# A minibinder against a Glutamicibacter MarR family protein

Target sequence: MNTDLAAAAEPAREDLGPAATGDDFSHRFEALEHQLVQLMVNNTHAKRNLAARFGDQLPPAALPVLALVLKNDHIAQSELCSQLMIDKASLSRLVTRMEEVGLLVRSLDPEDRRVSRLSATDEARTRWRALMGEHRSRWRSKVSEWPRDDVDRLIGLLDRLNIDLREN

Starting binder, 72 residues: MSDEDEFYFYLHLSIAQFAYLFILYYIVNNDGWTKEEYKEAARLLFQLDKDYDEWMEEVERRRRRRRRRRRR

Backbone model:
């Protein structure tokens, strides 16, 4: 059964002939797979470009780290390692790089000088607000130019997909 | 990896990559999540970059093998 959104959207295309009938869904499935791959590649490029605006050659993996530090001021570095479930060496290298580009400040815990705590700099907070807000606003502006029916259809399709994924 | 398993992998990875920056914004600016929820979200996004890089390396390995087999 098709969605109600499909019934409201488009006039039918002419049939392509007998060969198209037999493999029509396979072509659609391959086109879907292609779009998913393109979405993945394009968005990964956008993430890398955005991360570089926080600091030269900063990997995108720094962004979840920065988000947690912004949410939890003075978080212990060992706690951050535990929360992200990553090895100590990888986190240490990333934190060091983030310090070098001016995003994080390390301090020692006054109760235990073996504990390193992390805070975001004022520059990091300012860049986060500007860049993440700009990204969200830019996408809101792009989608606002779409026909309303297309946006509603996308929402409905994503809702159906979420239901299917939840049941598996 | 079966064809069905490969499809679900592409689907999950593609949707997560699309949502990635929106989820990061939400972690910092949304008060509706519990501490455990935004920590889990950050963990998953962190792991996603690693999974993507590994996947791209495997795709390149497969393409290089096909080119070598075709060359005689």
């Amino acid at each position: 059964m098709n969605t109600d959104l499909a019934a409201a959207a488009e006039p039918a295309r002419e049939d392509l002939g007998p060969a198209a009938t037999g493999d029509d869904f396979s072509h659609r499935f391959e086109a879907l797979e292609h779009q998913l791959v393109q979405l993945m590649v394009n968005n990964t490029h956008a993430k890398r470009n955005l991360a570089a605006r926080f600091g030269d050659q900063l990997p995108p993996a720094a962004l979840p780290v920065l988000a947690l530090v912004l949410k939890n001021d003075h978080i212990a570095q060992s706690e951050l390692c535990s929360q992200l479930m990553i090895d100590k060496a990888s986190l240490s290298r990333l934190v060091t790089r983030m310090e070098e580009v001016g995003l994080l400040v390390r301090s020692l815990d006054p109760e235990d000088r073996r504990v390193s705590r992390l805070s975001a700099t004022d520059e990091a907070r300012t860049r986060w607000r500007a860049l993440m807000g700009e990204h969200r606003s830019r996408w809101r502006s792009k989608v606002s130019e779409w026909p309303r029916d297309d946006v509603d259809r996308l929402i409905g399709l994503l809702d159906r997909l979420n239901i299917d994924l939840r049941e598996n | 990896m079966s064809d069905e398993d490969e499809f679900y992998f592409y689907l999950h990875l593609s949707i997560a990559q699309f949502a990635y920056l929106f989820i990061l914004y939400y972690i910092v600016n949304n008060d509706g999540w519990t501490k455990e929820e935004y920590k889990e979200a950050a963990r998953l996004l962190f792991q996603l970059d690693k999974d993507y890089d590994e996947w791209m390396e495997e795709v390149e390995r497969r393409r290089r093998r096909r080119r070598r087999r075709r060359r005689r």

The site on this MarR family protein is mostly helical. The binder's first helix runs along target Leu36 and Met40 toward Trp128, while its second meets Pro64, Leu68 and Leu84 and pairs acidic side chains with Lys47 and Arg48. All structures and binding outcomes here are computed, not measured.

Each mutant is compared with the parent, the best design so far. Changes are always to the binder and carry forward only when a mutant becomes the parent.

## The second helix, the loop and the Trp139 contact

Q: Does R63Y strengthen binding to the target?

A: No, predicted binding stays about the same. Late in the second helix, neither arginine nor tyrosine holds a steady target contact in this background.

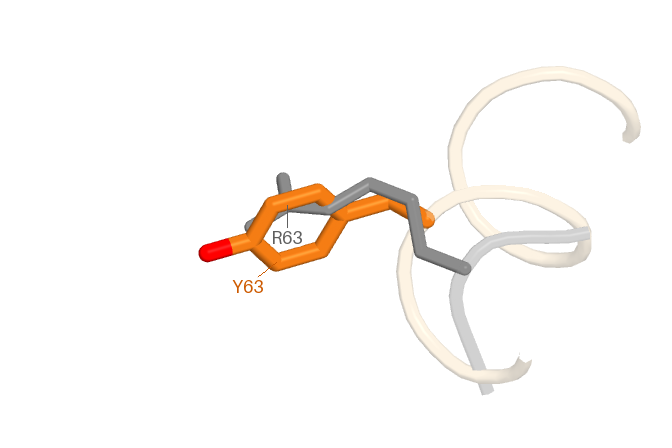
R63Y is shown with the old binder laid onto the new pose, the old side chain gray and the new orange; target residues, blue in close-ups, are too distant to draw here. The close-ups each come from a single predicted structure, whose polar contacts are dashed; some don't hold up in repeat predictions, and the text doesn't count them.

Q: Does F22H damage the interface?

A: No, binding is expected to hold. Histidine rests against target Trp139 as phenylalanine does, so this first-helix position seems to accept either ring.

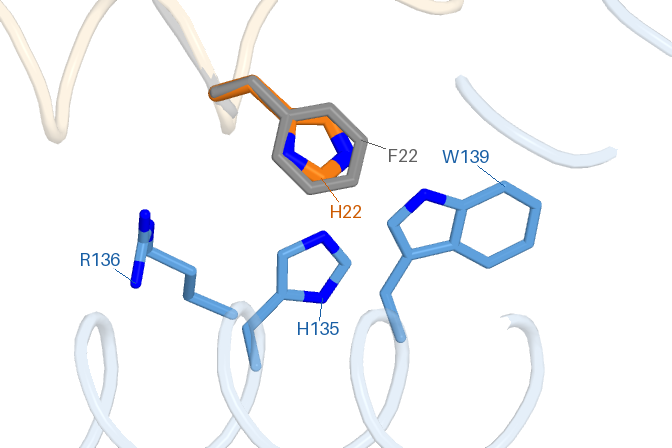
F22H is shown with target His135, Arg136 and Trp139.

Q: Does K39V leave binding intact?

A: Yes, and it improves predicted binding. Both side chains reach from the second helix to target Gln83, but in the mutant, binder Lys35 gains a salt bridge to target Glu79. Removing a nearby positive charge may favor that pairing, although some first-helix packing is lost. This mutant becomes the parent.

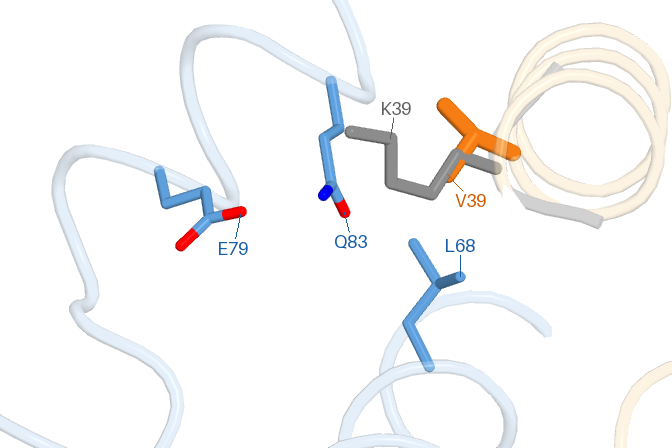
K39V is shown with target Leu68, Glu79 and Gln83.

Q: Does D31Y make the binder hold more tightly?

A: No, modelled binding is much the same. The loop aspartate's salt bridge to target Lys71 disappears and tyrosine finds no lasting partner, suggesting that the bridge contributes little.

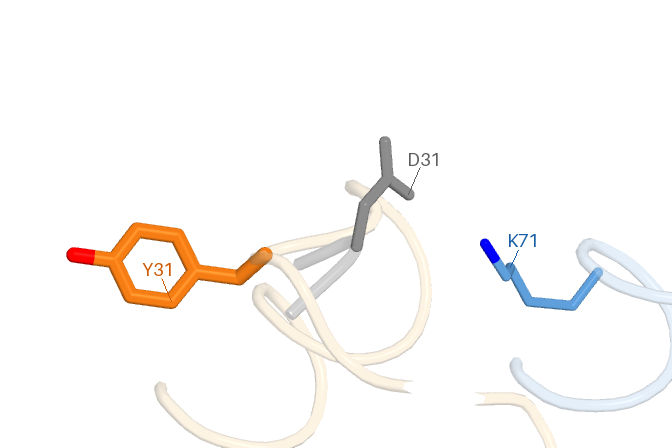
D31Y is shown with target Lys71.

Q: Can you tell whether F46L harms the interface?

A: It does not; binding is predicted to benefit. On the second helix, leucine keeps phenylalanine's contacts with target Ala61, Pro64 and Leu84 but gives up Val65 and Ile86. The smaller hydrophobic side chain may fit this patch more comfortably, though the contacts alone do not explain the gain. This mutant becomes the parent.

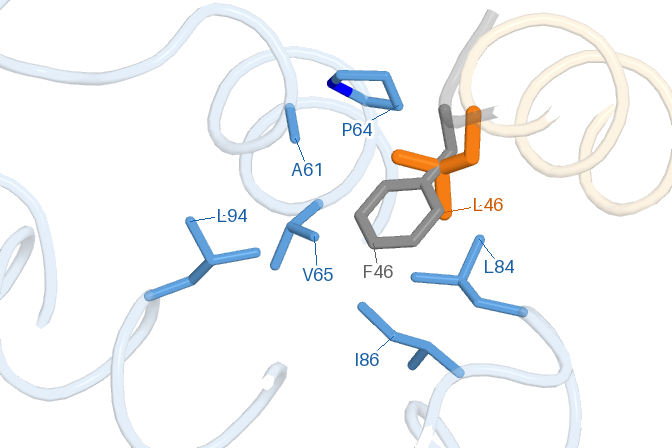
F46L is shown among target Ala61, Pro64, Val65, Leu84, Ile86 and Leu94.

Q: Does binding survive L13I/A42Q/R43Y?

A: No, predicted binding is severely impaired. In the parent, first-helix Leu13 touches target Met40 and second-helix Ala42 meets target Leu68, while Arg43 lies against target Met85 and hydrogen-bonds to the Gln83 backbone. The mutant cannot be placed reliably on the target. Crowding by glutamine or loss of arginine's hydrogen bond could be responsible, but no change is tested alone.

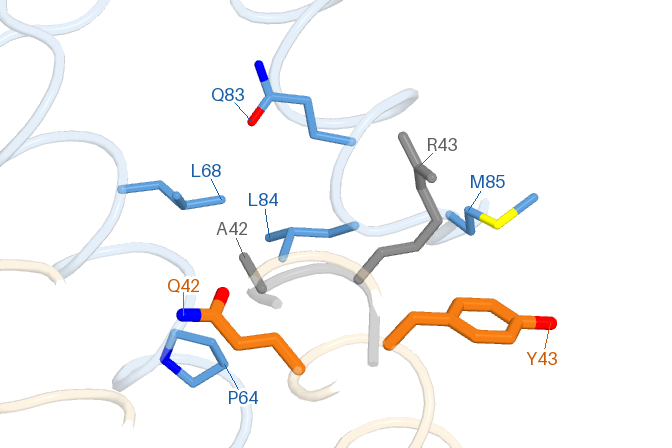
A42Q and R43Y are shown with target Pro64, Leu68, Gln83, Leu84 and Met85.

## Along the first helix

Q: Does I27V/V28L strengthen binding?

A: No, computed binding gets weaker. Near the end of the first helix, both positions lose contact with target Ala67. Val27 instead makes a backbone hydrogen bond to target Lys71, and Leu28 touches that lysine while keeping target Leu70 and Trp128. Binder Asp31 also loses its salt bridge, which appeared dispensable earlier, so a poorer fit around Ala67 seems the likelier cause.

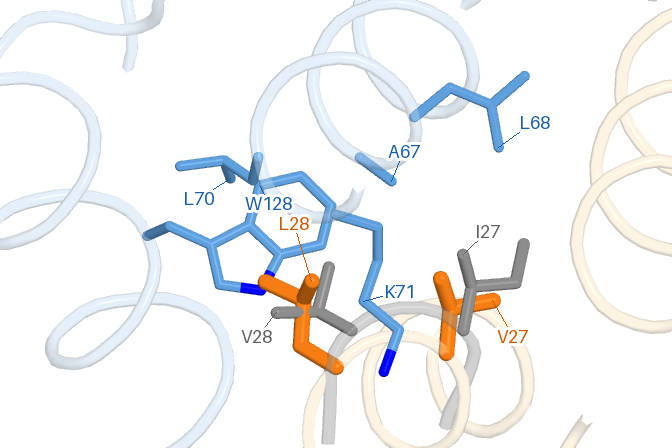
I27V and V28L are shown with target Ala67, Leu68, Leu70, Lys71 and Trp128.

Q: Does E6M/F7I/L21N damage the interface?

A: Yes, binding is expected to suffer. Position 6 loses a glancing contact with target Leu5, position 7 keeps Phe29 but loses Glu33, and position 21 keeps Leu50 and His135 but loses Lys47. A polar asparagine beside target Leu50 may be costly, as may removing the ring at 7; their effects cannot be separated.

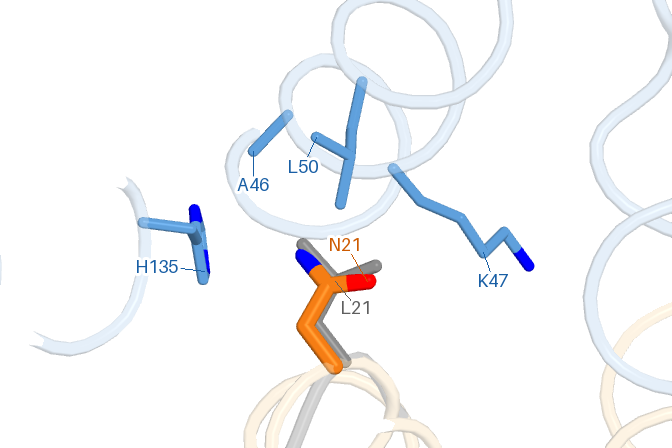
L21N is shown with target Ala46, Lys47, Leu50 and His135.

Q: Does V28T leave binding intact?

A: Yes, it is essentially untouched in the prediction. Threonine retains valine's contacts with target Ala67, Leu70 and Trp128 and adds a hydrogen bond to Trp128. The two have similar shapes, and the new bond may just repay the cost of burying a hydroxyl.

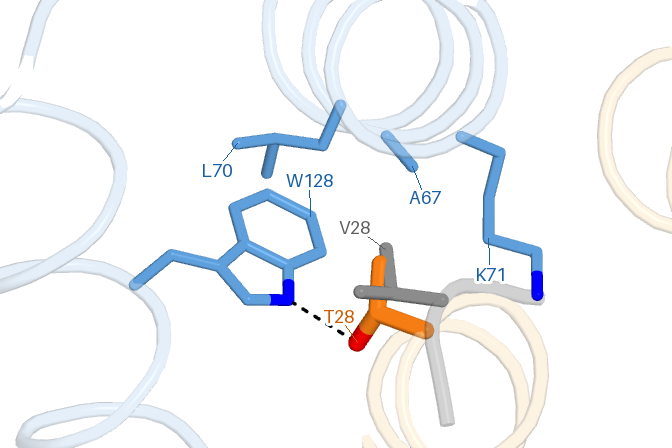
V28T is shown with target Ala67, Leu70, Lys71 and Trp128.

Q: Does F18Y tighten binding?

A: No, predicted binding weakens. Tyrosine keeps target Leu39 and Trp139 but loses Asn43, and binder Leu21 separates from target Leu50. The added hydroxyl may be hard to accommodate in the middle of this helix, disturbing nearby packing.

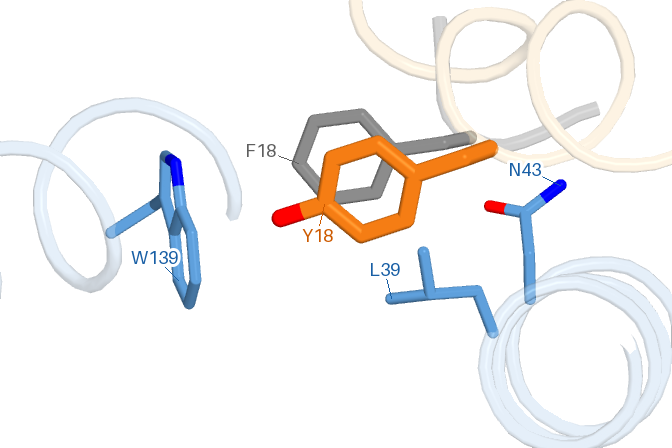
F18Y is shown with target Leu39, Asn43 and Trp139.

Q: Would L13F harm the interface?

A: No, modelled binding holds. Leucine and phenylalanine both lie against target Met40, whose flexible side chain can plausibly adapt to either hydrophobic partner.

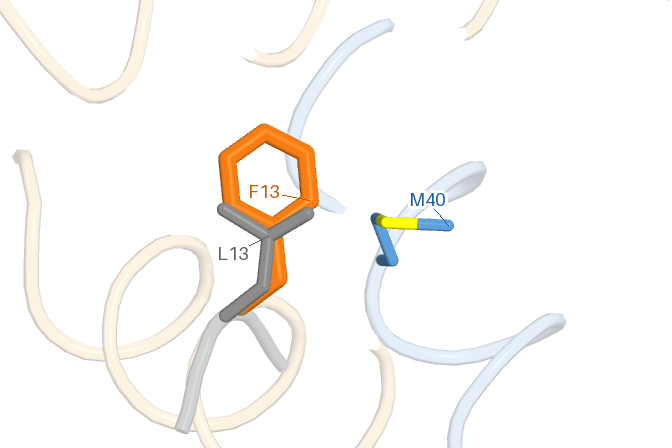
L13F is shown with target Met40.

Q: Does Y26F preserve binding?

A: Yes, predicted binding hardly moves. Tyrosine only grazes target Arg136 and phenylalanine has no stable contact, so the hydroxyl appears to matter little.

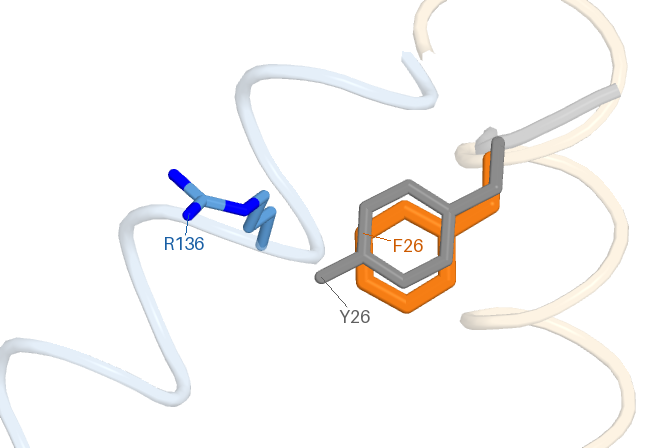
Y26F is shown with target Arg136.

Q: Does Y25E strengthen binding?

A: No, computed binding stays about level. Tyrosine's packing against target Met132 and Arg136 gives way to a hydrogen bond from glutamate to target Trp128, apparently an even trade.

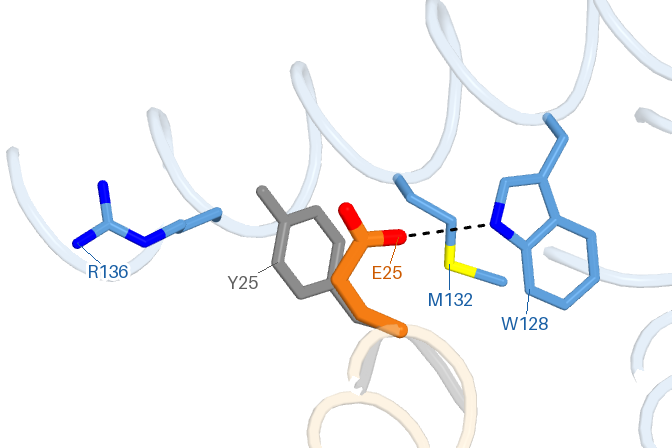
Y25E is shown with target Trp128, Met132 and Arg136.

## Both helices and the target's Leu39 to Leu50 stretch

Q: Does F18M/K35H damage the interface?

A: Yes, binding is predicted to suffer. Met18 keeps target Leu39 but loses Asn43 and Trp139. On the second helix, His35 replaces the salt bridge to target Glu79 with hydrogen bonds to Asn72 and Gln83. That bridge appeared alongside the gain from K39V, so its loss may matter, but either change could be responsible.

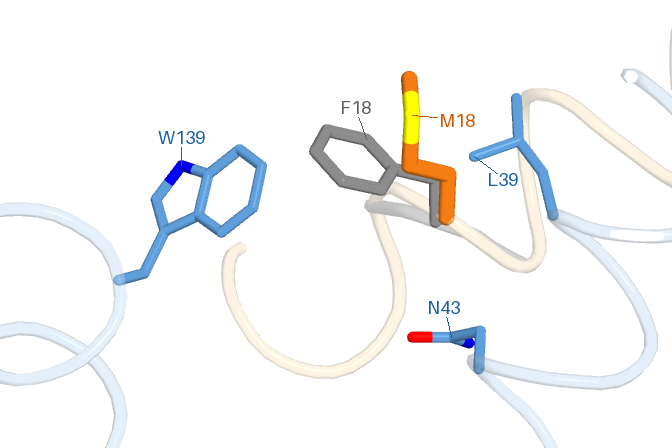
F18M is shown with target Leu39, Asn43 and Trp139.

Q: Does Q17G/F18L/M56E leave binding intact?

A: Yes, and predicted binding improves. Position 17 gives up packing with target Met40 and a hydrogen bond to Lys47, while position 18 gives up target Leu39 and Trp139; both now only brush Asn43. On the second helix, Glu56 forms a salt bridge with target Arg48, where methionine had no steady partner.

Binder Ser14 also swaps its hydrogen bond to target Leu36 for one to Asn43, hinting that smaller side chains let the first helix settle differently. No single change can take the credit. This mutant becomes the parent.

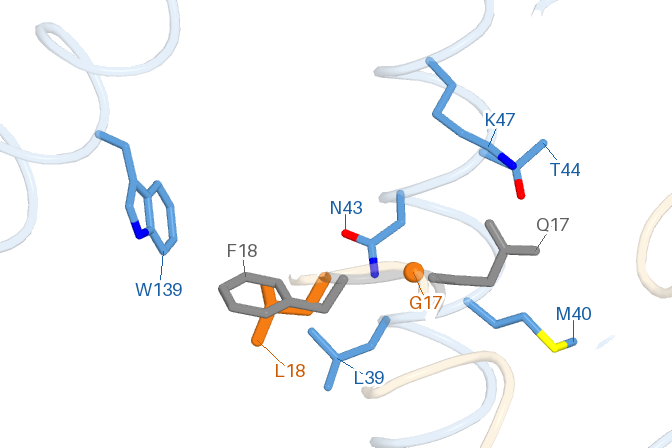
Q17G and F18L are shown with target Leu39, Met40, Asn43, Thr44, Lys47 and Trp139.

Q: Does V59G make binding stronger?

A: No, modelled binding is about the same. Neither residue holds a steady target contact here, and glycine's tendency to loosen helices carries no evident cost this far along the second helix.

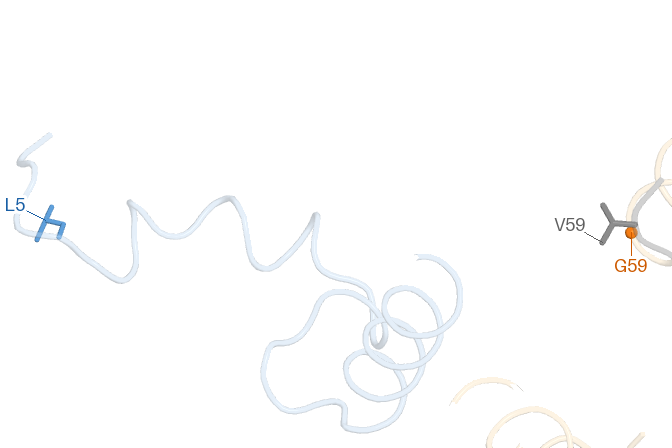
V59G is shown with target Leu5.

Q: Can you tell whether Y8F hurts the interface?

A: Binding is expected to hold. Early in the first helix, tyrosine only skims target Asn168, and phenylalanine skims Leu165 and Asn168. Such light contact probably leaves the hydroxyl little to do.

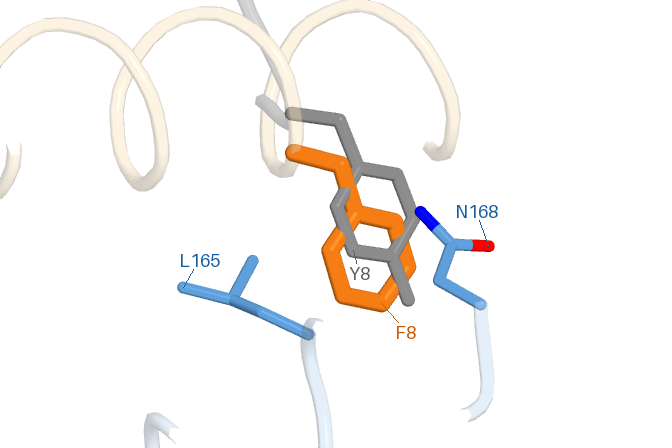
Y8F is shown with target Leu165 and Asn168.

Q: Does binding withstand E56K?

A: Yes, it is predicted to be essentially unchanged, even though the salt bridge to target Arg48 gives way to neighboring positive charges. This suggests that the earlier gain from Q17G/F18L/M56E does not rest on that bridge.

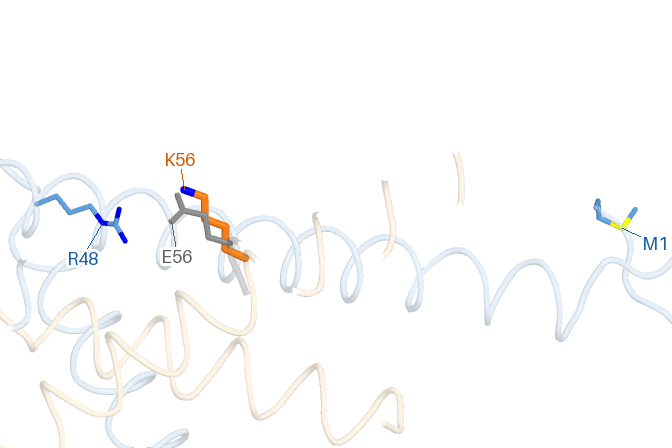
E56K is shown with target Met1 and Arg48.

Q: Does L21F/Y25E strengthen binding?

A: Yes, it strengthens predicted binding. Phe21 keeps leucine's contacts with target Leu50 and His135 and adds Ala46 and Lys47, while Glu25 keeps target Met132 but loses Arg136. Nearby, binder Leu18 gains contact with target Leu39, and binder Tyr20 hydrogen-bonds to the backbone of target Pro60.

Y25E alone made little difference in an earlier parent, so fuller packing by the ring at 21 is the likelier cause, though the changes may cooperate. Both are kept.

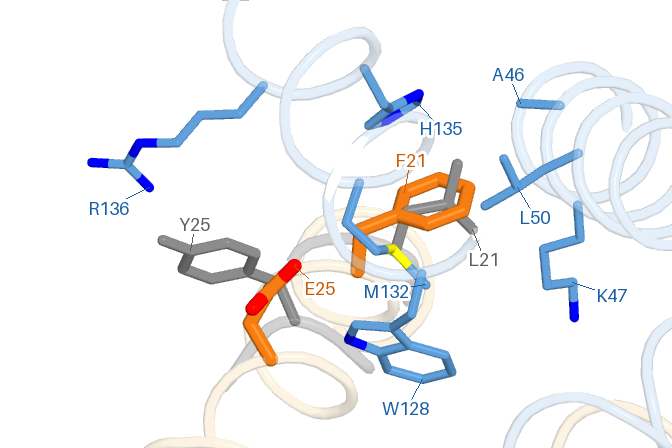
L21F and Y25E are shown with target Ala46, Lys47, Leu50, Trp128, Met132, His135 and Arg136.

## The whole interface

The best design carries Q17G/F18L/L21F/Y25E/K39V/F46L/M56E. It has a confidently modelled interface and is predicted to bind far better than the starting binder.

Final sequence: MSDEDEFYFYLHLSIAGLAYFFILEYIVNNDGWTKEEYVEAARLLLQLDKDYDEWEEEVERRRRRRRRRRRR

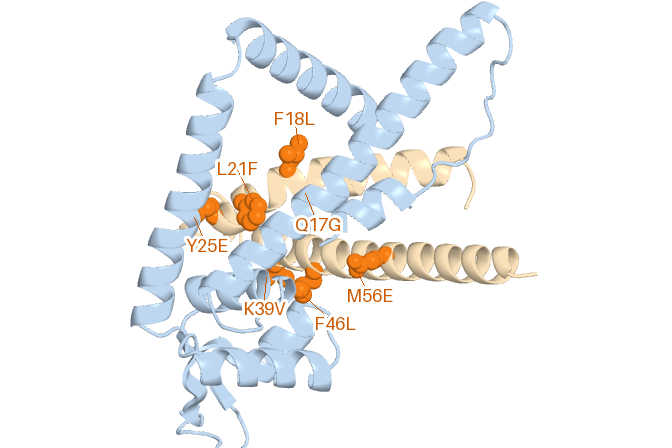
The final complex is shown with the target pale blue, the binder pale orange and side chains that differ from the start as orange spheres.

The predictions favor a largely hydrophobic first helix, with binder Phe7, Tyr10 and Leu11 around target Leu36, and binder Leu24 and Val28 against target Trp128. They favor phenylalanine at 21, between target Leu50 and His135, in a design with the smaller glycine and leucine at 17 and 18. Position 28 suits a compact, branched side chain, either valine or threonine.

On the second helix, they favor valine at 39 and leucine at 46, both near target Gln83 and Leu84, with binder Lys35 paired to target Glu79. Binder Asp49 and Asp53 complement target Lys47 and Arg48, and binder Tyr52 and Trp55 cover target Met40, although these positions go untested. Binder positions 8, 13, 22, 25, 26, 31, 56, 59 and 63 tolerate the single changes tried.

The predictions disfavor tyrosine at 18. With less certainty, because the changes came in groups, they also argue against a polar residue at 21, extra bulk at 28 or 42, and replacing binder Phe7, Lys35 or Arg43.